# Mutating a nanobody against the bacterial N-acetyltransferase YhdJ

The target, YhdJ: MSTFRLSLIDSDRDYLACFNVMRELRPHLPDAATFTTQARRQAGQGYHLMAAWQGDLVMGLVGYRIQENLLYGRFLYVDDLVATADVRHQGLGGLLIEAMREEAQRQDCAHLVLDTALGNALAQRFYFRQGLLSKGLHFSQAL

The starting nanobody (VHH): EVQLVESGGGLVQAGGSLRLSCVASGIDVKRSLMAWYRQPPGNERDWVATILSRLTFYADSVKGRFTVSRDNAKNTLYLQMNSLEPEDTATYYCWDLWNNIWGQGTLVTVSS

The predicted pose of the binder on its target:
């Protein structure tokens, strides 16, 4: 029954409005101004942010990039995907993933790609239900 | 070049119906995330409805009265407006989210 208005975020005001929801996914973000600065810098590097709104309130976010490498060719990578706790079981995550499939197809991407933590079983269940397959392991090292 | 052209607006009495069309060129409406917005006189544009793949979403003020749809063969987006009220008076615009392209609008006037 919930309805959401979708938009791409490209103004400081709208980035600031996304902060509280993005912080649910990225709790290390210290404040809205820092988030806005980082998101703007990343936008210059190809980062895109879509928000789902109810009225003036952001209820969900998806951050993504169109990339190319030798493994996938051209692909859409989902950097961030979050729905607020208030609407988490209302299908908003699935709606945002469907928007990413549409954009990937529009951009002639061969793949939709993302990562989630090995310890996050609920996110893994969600992504399997969306039709994604687990294809490998993500490795990182702090330097 | 992407272009969107709305049509079908006009004067209608309260309780009446209109069907708006938005003919697209330079994109496939099948592969687009598209929306209708409206701008009442003297006000900002308000969201009306969105179509994404097979999913449709509506602003609360129009839910149950308006229906968004598309005809992929004609590359056209539609807004069926039923049970029109004077508060629906506005210029109606179609919008392609991915390209951030707007049409020029079509005026709908709903008289008492």

The nanobody sat across two neighbouring parts of YhdJ. One was the N-terminal stretch from Thr3 to Leu8, which together with Met50 offered a largely hydrophobic surface. The other was a helix presenting Leu95 and Ala99 among the charged Glu98, Glu102, Glu103 and Arg106. CDR2 lay mainly along the helix, CDR1 and CDR3 reached both parts, and framework Trp47 rested on the target's Phe4 and Arg5.

All structures and binding outcomes here came from computation, and none was measured. Residues are numbered sequentially along each chain, not by an antibody scheme. Every mutation was in the nanobody, and each variant was compared with the working design, the best one up to that point.

## Leu52Val

Leu52 in CDR2 lay against the target helix, touching Leu95, Glu98, Ala99 and Glu102. Shortening it to valine was expected to reduce affinity, and the starting design was kept. The variant had no reliable docked position, so it is only an inference that the helix contact in this background needed leucine's reach.

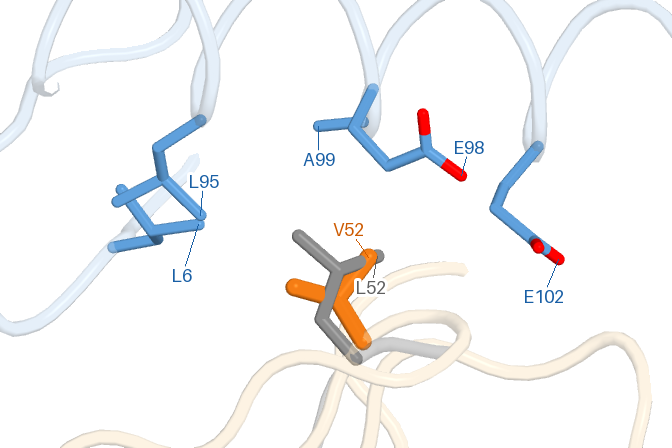
Leu52Val beside target Leu6, Leu95, Glu98, Ala99 and Glu102, with the old side chain gray, the new one orange and target residues blue. In every panel, a dashed line is a polar contact in that particular model; the text counts only contacts that most of the models share.

## Lys30Arg and Arg54Asp

Neither Lys30 in CDR1 nor Arg54 in CDR2 made a lasting contact with the target. With both mutated, predicted binding was reduced, and the pair was dropped. The model could not place this variant with confidence. An aspartate near the helix glutamates may have been unfavourable, but the two mutations were not separated.

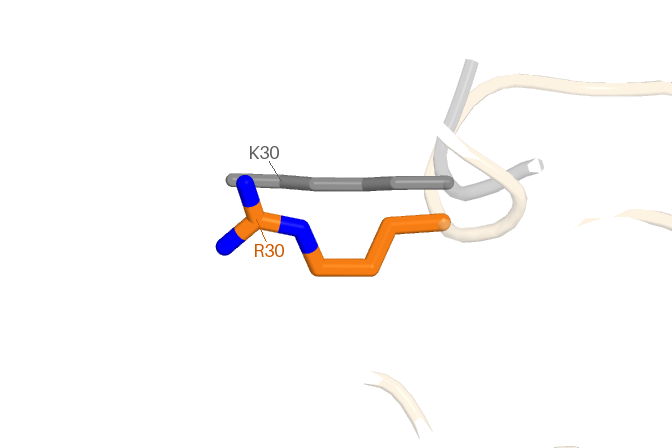
Lys30Arg, with no target residue near enough to draw.

## Arg31His and Ser53Gly

Arg31 in CDR1 only grazed the target's Glu102, Gln105 and Arg106, while Ser53 in CDR2 packed against and hydrogen-bonded to Glu98. Together the mutations were predicted to stabilize the complex, and this became the working design.

His31 hydrogen-bonded to Glu102 and lay against Gln105 and Arg106. Gly53 merely brushed Glu102, and nanobody Leu55 took up packing on Glu98. The nanobody also lost Leu33's backbone bond to Glu102, Leu52's contact with Leu95 and Trp98's with Ala99. A compact, mostly neutral imidazole plausibly suits a spot between an acid and a base, though glycine may share the credit.

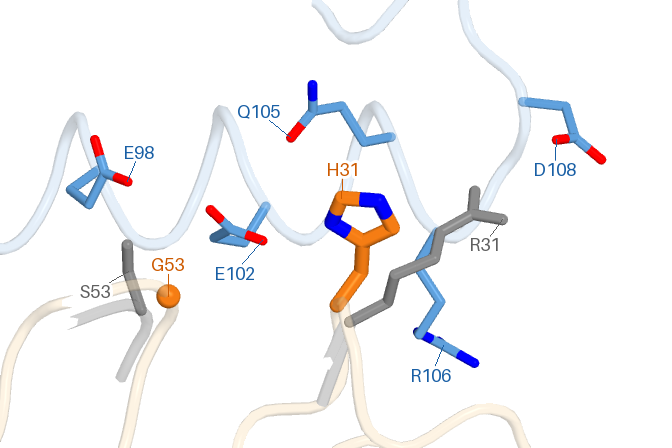
Arg31His and Ser53Gly with target Glu98, Glu102, Gln105, Arg106 and Asp108.

## Leu97Val

Leu97 in CDR3 nestled against the target's Leu6, Ser7, Leu8 and Met50. Valine here was expected to hurt, so leucine stayed. Val97 barely reached the first three and no longer met Met50. Framework Lys63 gained a hydrogen bond to target Thr3, but that apparently did not make up for the poorer hydrophobic fit.

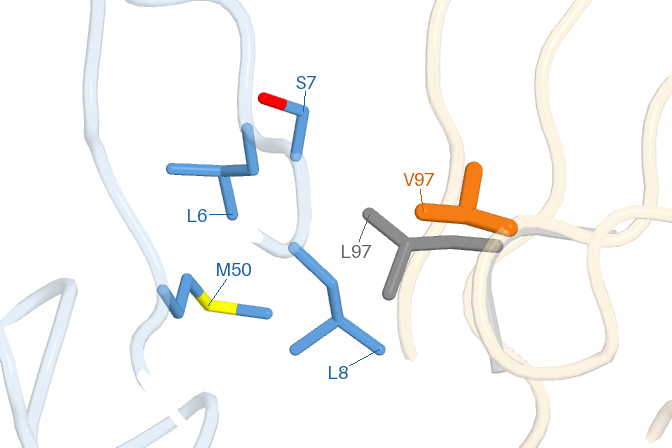
Leu97Val against target Leu6, Ser7, Leu8 and Met50.

## Leu52Tyr

In the working design, Leu52 touched the target's Glu98, Ala99 and Glu102. Tyrosine was predicted to destabilize the complex severely and was rejected. No dependable pose emerged. Most likely the ring was too large for a position pressed so closely against the helix.

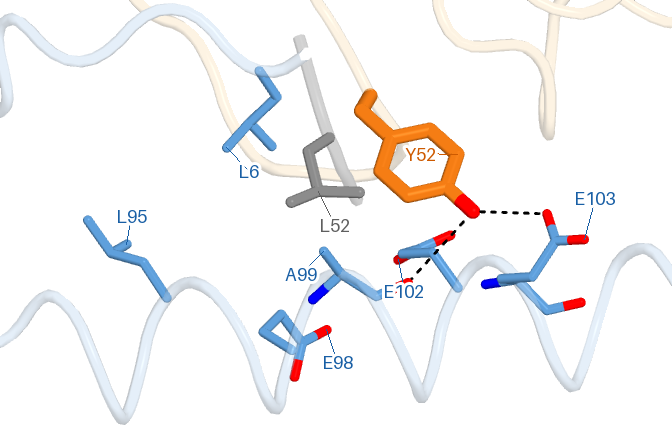
Leu52Tyr among target Leu6, Leu95, Glu98, Ala99, Glu102 and Glu103.

## Ser32Asp and Leu33Trp

In CDR1, Ser32 skimmed the target's Arg106 and Leu33 packed against Leu6. Predicted binding was sharply reduced by the pair, and neither mutation was kept. The binding mode became uncertain. Tryptophan may have crowded the space beside Leu6, although the new negative charge could also have been responsible.

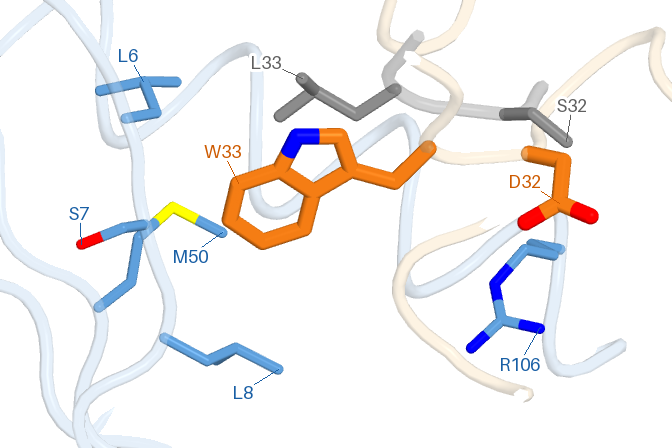
Ser32Asp and Leu33Trp near target Leu6, Ser7, Leu8, Met50 and Arg106.

## Leu97Trp

This variant put a much larger side chain where Leu97 met the target's Leu6, Ser7, Leu8 and Met50. It was expected to reduce affinity greatly, and the working design stood. The complex could not be modelled convincingly. Taken with the valine result, this suggested a space of limited size, underfilled by valine and overfilled by tryptophan.

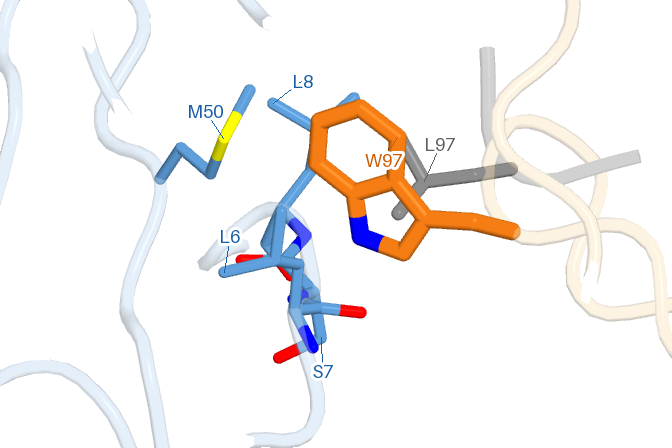
Leu97Trp with target Leu6, Ser7, Leu8 and Met50.

## Phe57Asp

Phe57 in CDR2 rested on the target's Leu95. Aspartate was expected to hurt badly and was discarded. Without a trustworthy pose the cause remained open, but a short, charged side chain would cover Leu95 poorly and be costly to shield from water.

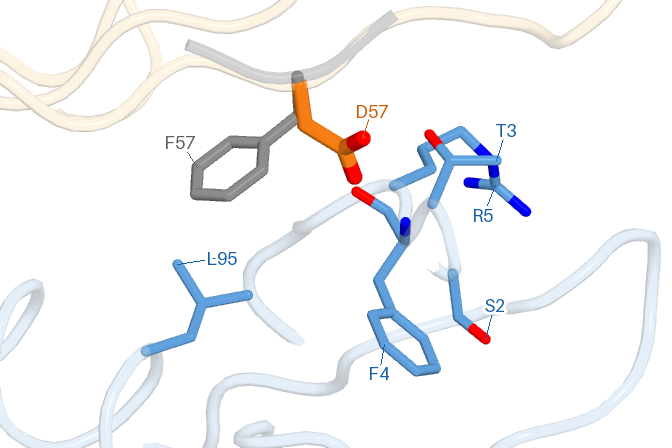
Phe57Asp, laid onto the earlier design's pose, near target Ser2, Thr3, Phe4, Arg5 and Leu95.

## Leu55Lys

Leu55 in CDR2 lay against the target's Glu98. With lysine in its place, predicted binding was improved, and the mutation was carried forward. Lys55 made only glancing contact with Gly94, Leu95 and Glu98, so packing did not explain the gain. A positive charge may have suited this acidic stretch of helix, although no salt bridge appeared.

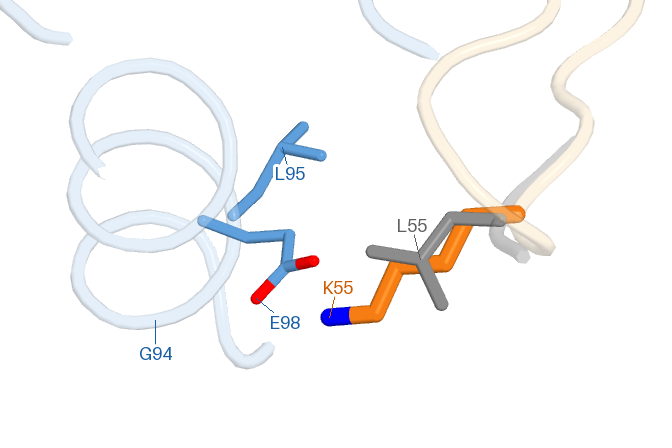
Leu55Lys beside target Gly94, Leu95 and Glu98.

## Leu97Val again

Leu97, still packed against the target's Leu6, Ser7, Leu8 and Met50, was now shortened in the Lys55 background. The mutation was again predicted to destabilize the complex and was left out. Val97 touched all of these residues only lightly, while nanobody Leu33 gained contact with Met50. The repeat supported the idea that this patch needed leucine's length.

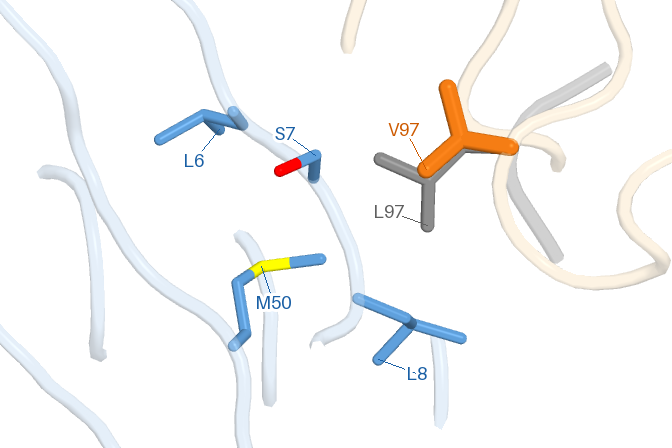
Leu97Val in the Lys55 background, with target Leu6, Ser7, Leu8 and Met50.

## Leu33Val

Leu33 in CDR1 packed against the target's Leu6. Trimming it to valine was expected to enhance affinity, and the working design took it on. Val33 itself hardly touched Leu6, but nanobody Leu52 regained target Leu95 and nanobody Trp98 regained target Ala99. The smaller residue may have let the neighbouring loops settle onto the helix.

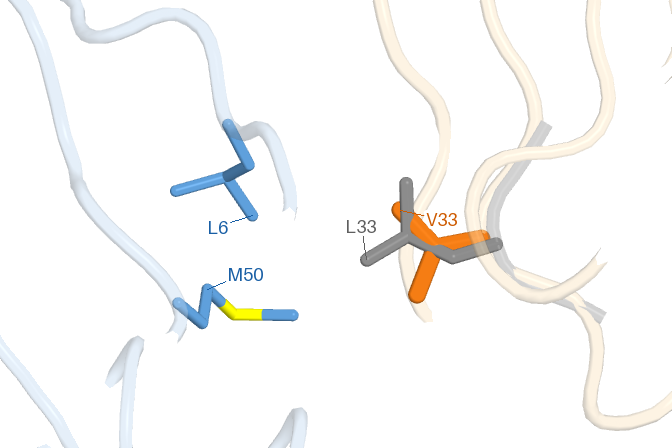
Leu33Val near target Leu6 and Met50.

## Leu52Val and Phe57Gln

Leu52 now touched the target's Leu95, Glu98, Ala99 and Glu102, and Phe57 still rested on Leu95. The double mutation was predicted to stabilize the complex strongly, and it became the working design.

Val52 kept Leu95, Glu98 and Ala99. Gln57 stayed on Leu95 and added a hydrogen bond to the backbone of target Phe4. Elsewhere in CDR2, the backbone of Arg54 bonded to Glu98 and Lys55 settled against Gly94 and Leu95, while Trp98 in CDR3 lost Ala99.

Unlike aspartate, glutamine is neutral, longer and able to donate a hydrogen bond, which may explain how it linked both parts of the site. Still, it was never tested alone. Valine had been unfavourable by itself in the starting design, so its effect may have depended on Gln57 or on the earlier mutations.

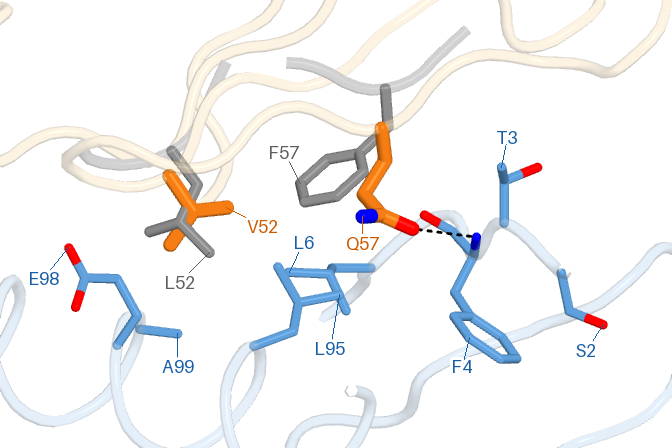
Leu52Val and Phe57Gln with target Ser2, Thr3, Phe4, Leu6, Leu95, Glu98 and Ala99.

## Arg54Ser

Arg54 hydrogen-bonded to the target's Glu98 through its own backbone. With serine, predicted binding was essentially unchanged, and arginine was retained. Ser54 made the same bond, as a main-chain contact would allow. A positive charge therefore seemed dispensable here, though this did not show that the earlier aspartate had been harmless.

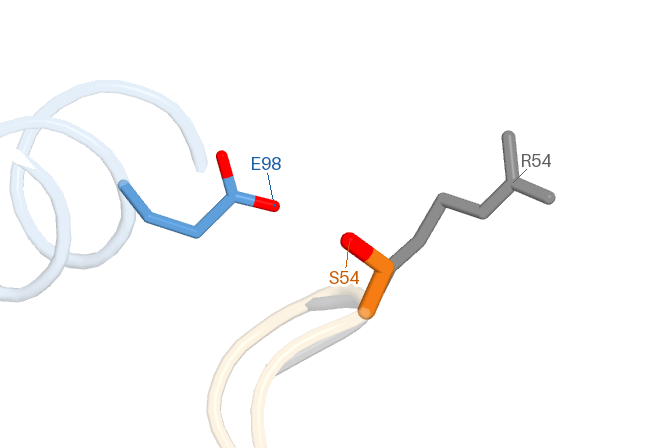
Arg54Ser next to target Glu98.

## Met34Leu

Met34 in CDR1 had no persistent contact with the target. Leucine was expected neither to help nor to hurt appreciably, so methionine remained. Leu34 likewise stayed out of the interface, and although nanobody Val52 lost its contact with target Leu95, the conservative swap seemed to matter little.

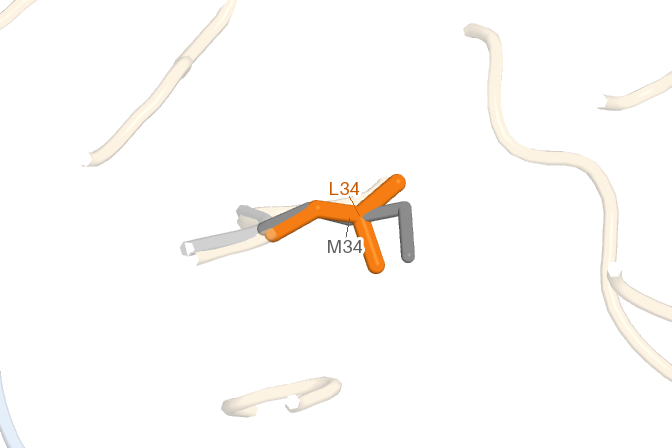
Met34Leu, with no target residue within drawing range.

## His31Lys

His31 hydrogen-bonded to the target's Glu102 and packed against Gln105 and Arg106. Lysine was expected to reduce affinity substantially and was not adopted. Lys31 kept only the Arg106 contact. Elsewhere, nanobody Tyr37 met target Arg5, and Glu102 gained a bond to the Gly53 backbone and a salt bridge with nanobody Arg70. These apparently could not offset losing histidine's fit and placing a positive charge against Arg106.

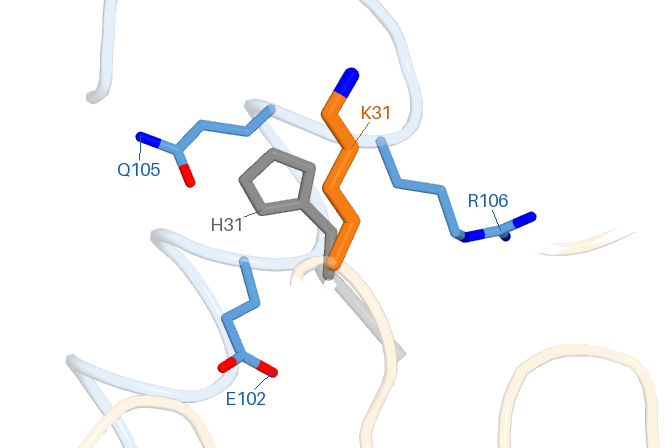
His31Lys with target Glu102, Gln105 and Arg106.

## His31Arg and Lys55Tyr

His31 spanned the target's Glu102, Gln105 and Arg106, and Lys55 lay along Gly94, Leu95 and Glu98. Mutating both was predicted to destabilize the complex, and the working design was kept.

Arg31 formed a salt bridge with Glu102 and a hydrogen bond to Gln105, still packing on Gln105 and Arg106. Tyr55 preserved lysine's contacts and bonded to the Gly94 backbone, while nanobody Val52 lost target Leu95. These mostly richer contacts did not explain the outcome. Repulsion from Arg106 or the loss of charge near Glu98 might have contributed.

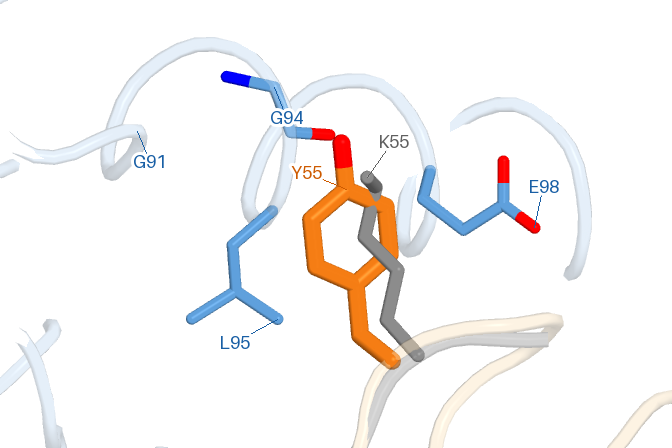
Lys55Tyr beside target Gly91, Gly94, Leu95 and Glu98.

## The resulting design

The best design overall carried Arg31His, Leu33Val, Leu52Val, Ser53Gly, Leu55Lys and Phe57Gln. Its predicted binding was greatly improved over the start, and its interface was modelled with confidence.

Its sequence: EVQLVESGGGLVQAGGSLRLSCVASGIDVKHSVMAWYRQPPGNERDWVATIVGRKTQYADSVKGRFTVSRDNAKNTLYLQMNSLEPEDTATYYCWDLWNNIWGQGTLVTVSS

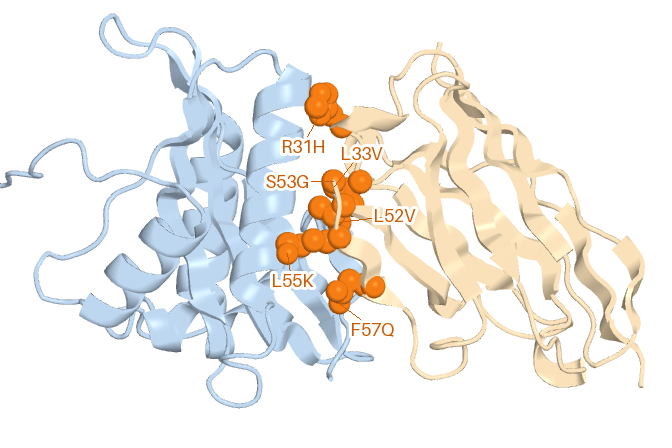
The whole final complex, with the target pale blue, the nanobody pale orange and side chains that differ from the start as orange spheres.

## What YhdJ wants from a binder

On the target's Leu6, Leu8 and Met50 patch, the predictions favoured leucine at nanobody position 97 over both a smaller and a larger residue, with a compact valine nearby at 33. Nanobody Trp98 linked Leu8 and Met50 to Glu103 and Arg106. Along the target's N-terminus, Trp47 covered Phe4 and Arg5, Trp95 met Ser7, Tyr58 bonded to Thr3 and Lys63 to the Met1 backbone. These five nanobody residues were never varied, so their importance is inferred from contacts alone.

On the helix, the predictions favoured histidine at nanobody position 31, introduced with Gly53, facing Glu102, Gln105 and Arg106, and lysine at 55 near Glu98. They also favoured valine at 52 together with glutamine at 57, a small hydrophobe on the helix and a neutral amide reaching the Phe4 backbone. Position 54 bound through its main chain and tolerated serine.

The predictions argued against large aromatics at 52 and 97, aspartate at 57 and lysine at 31. Tryptophan at 33, aspartate at 32 or 54 and arginine at 31 were also suspect, but only as parts of paired mutations. Overall, side chains of the right size and charge served predicted binding better than added bulk or extra contacts.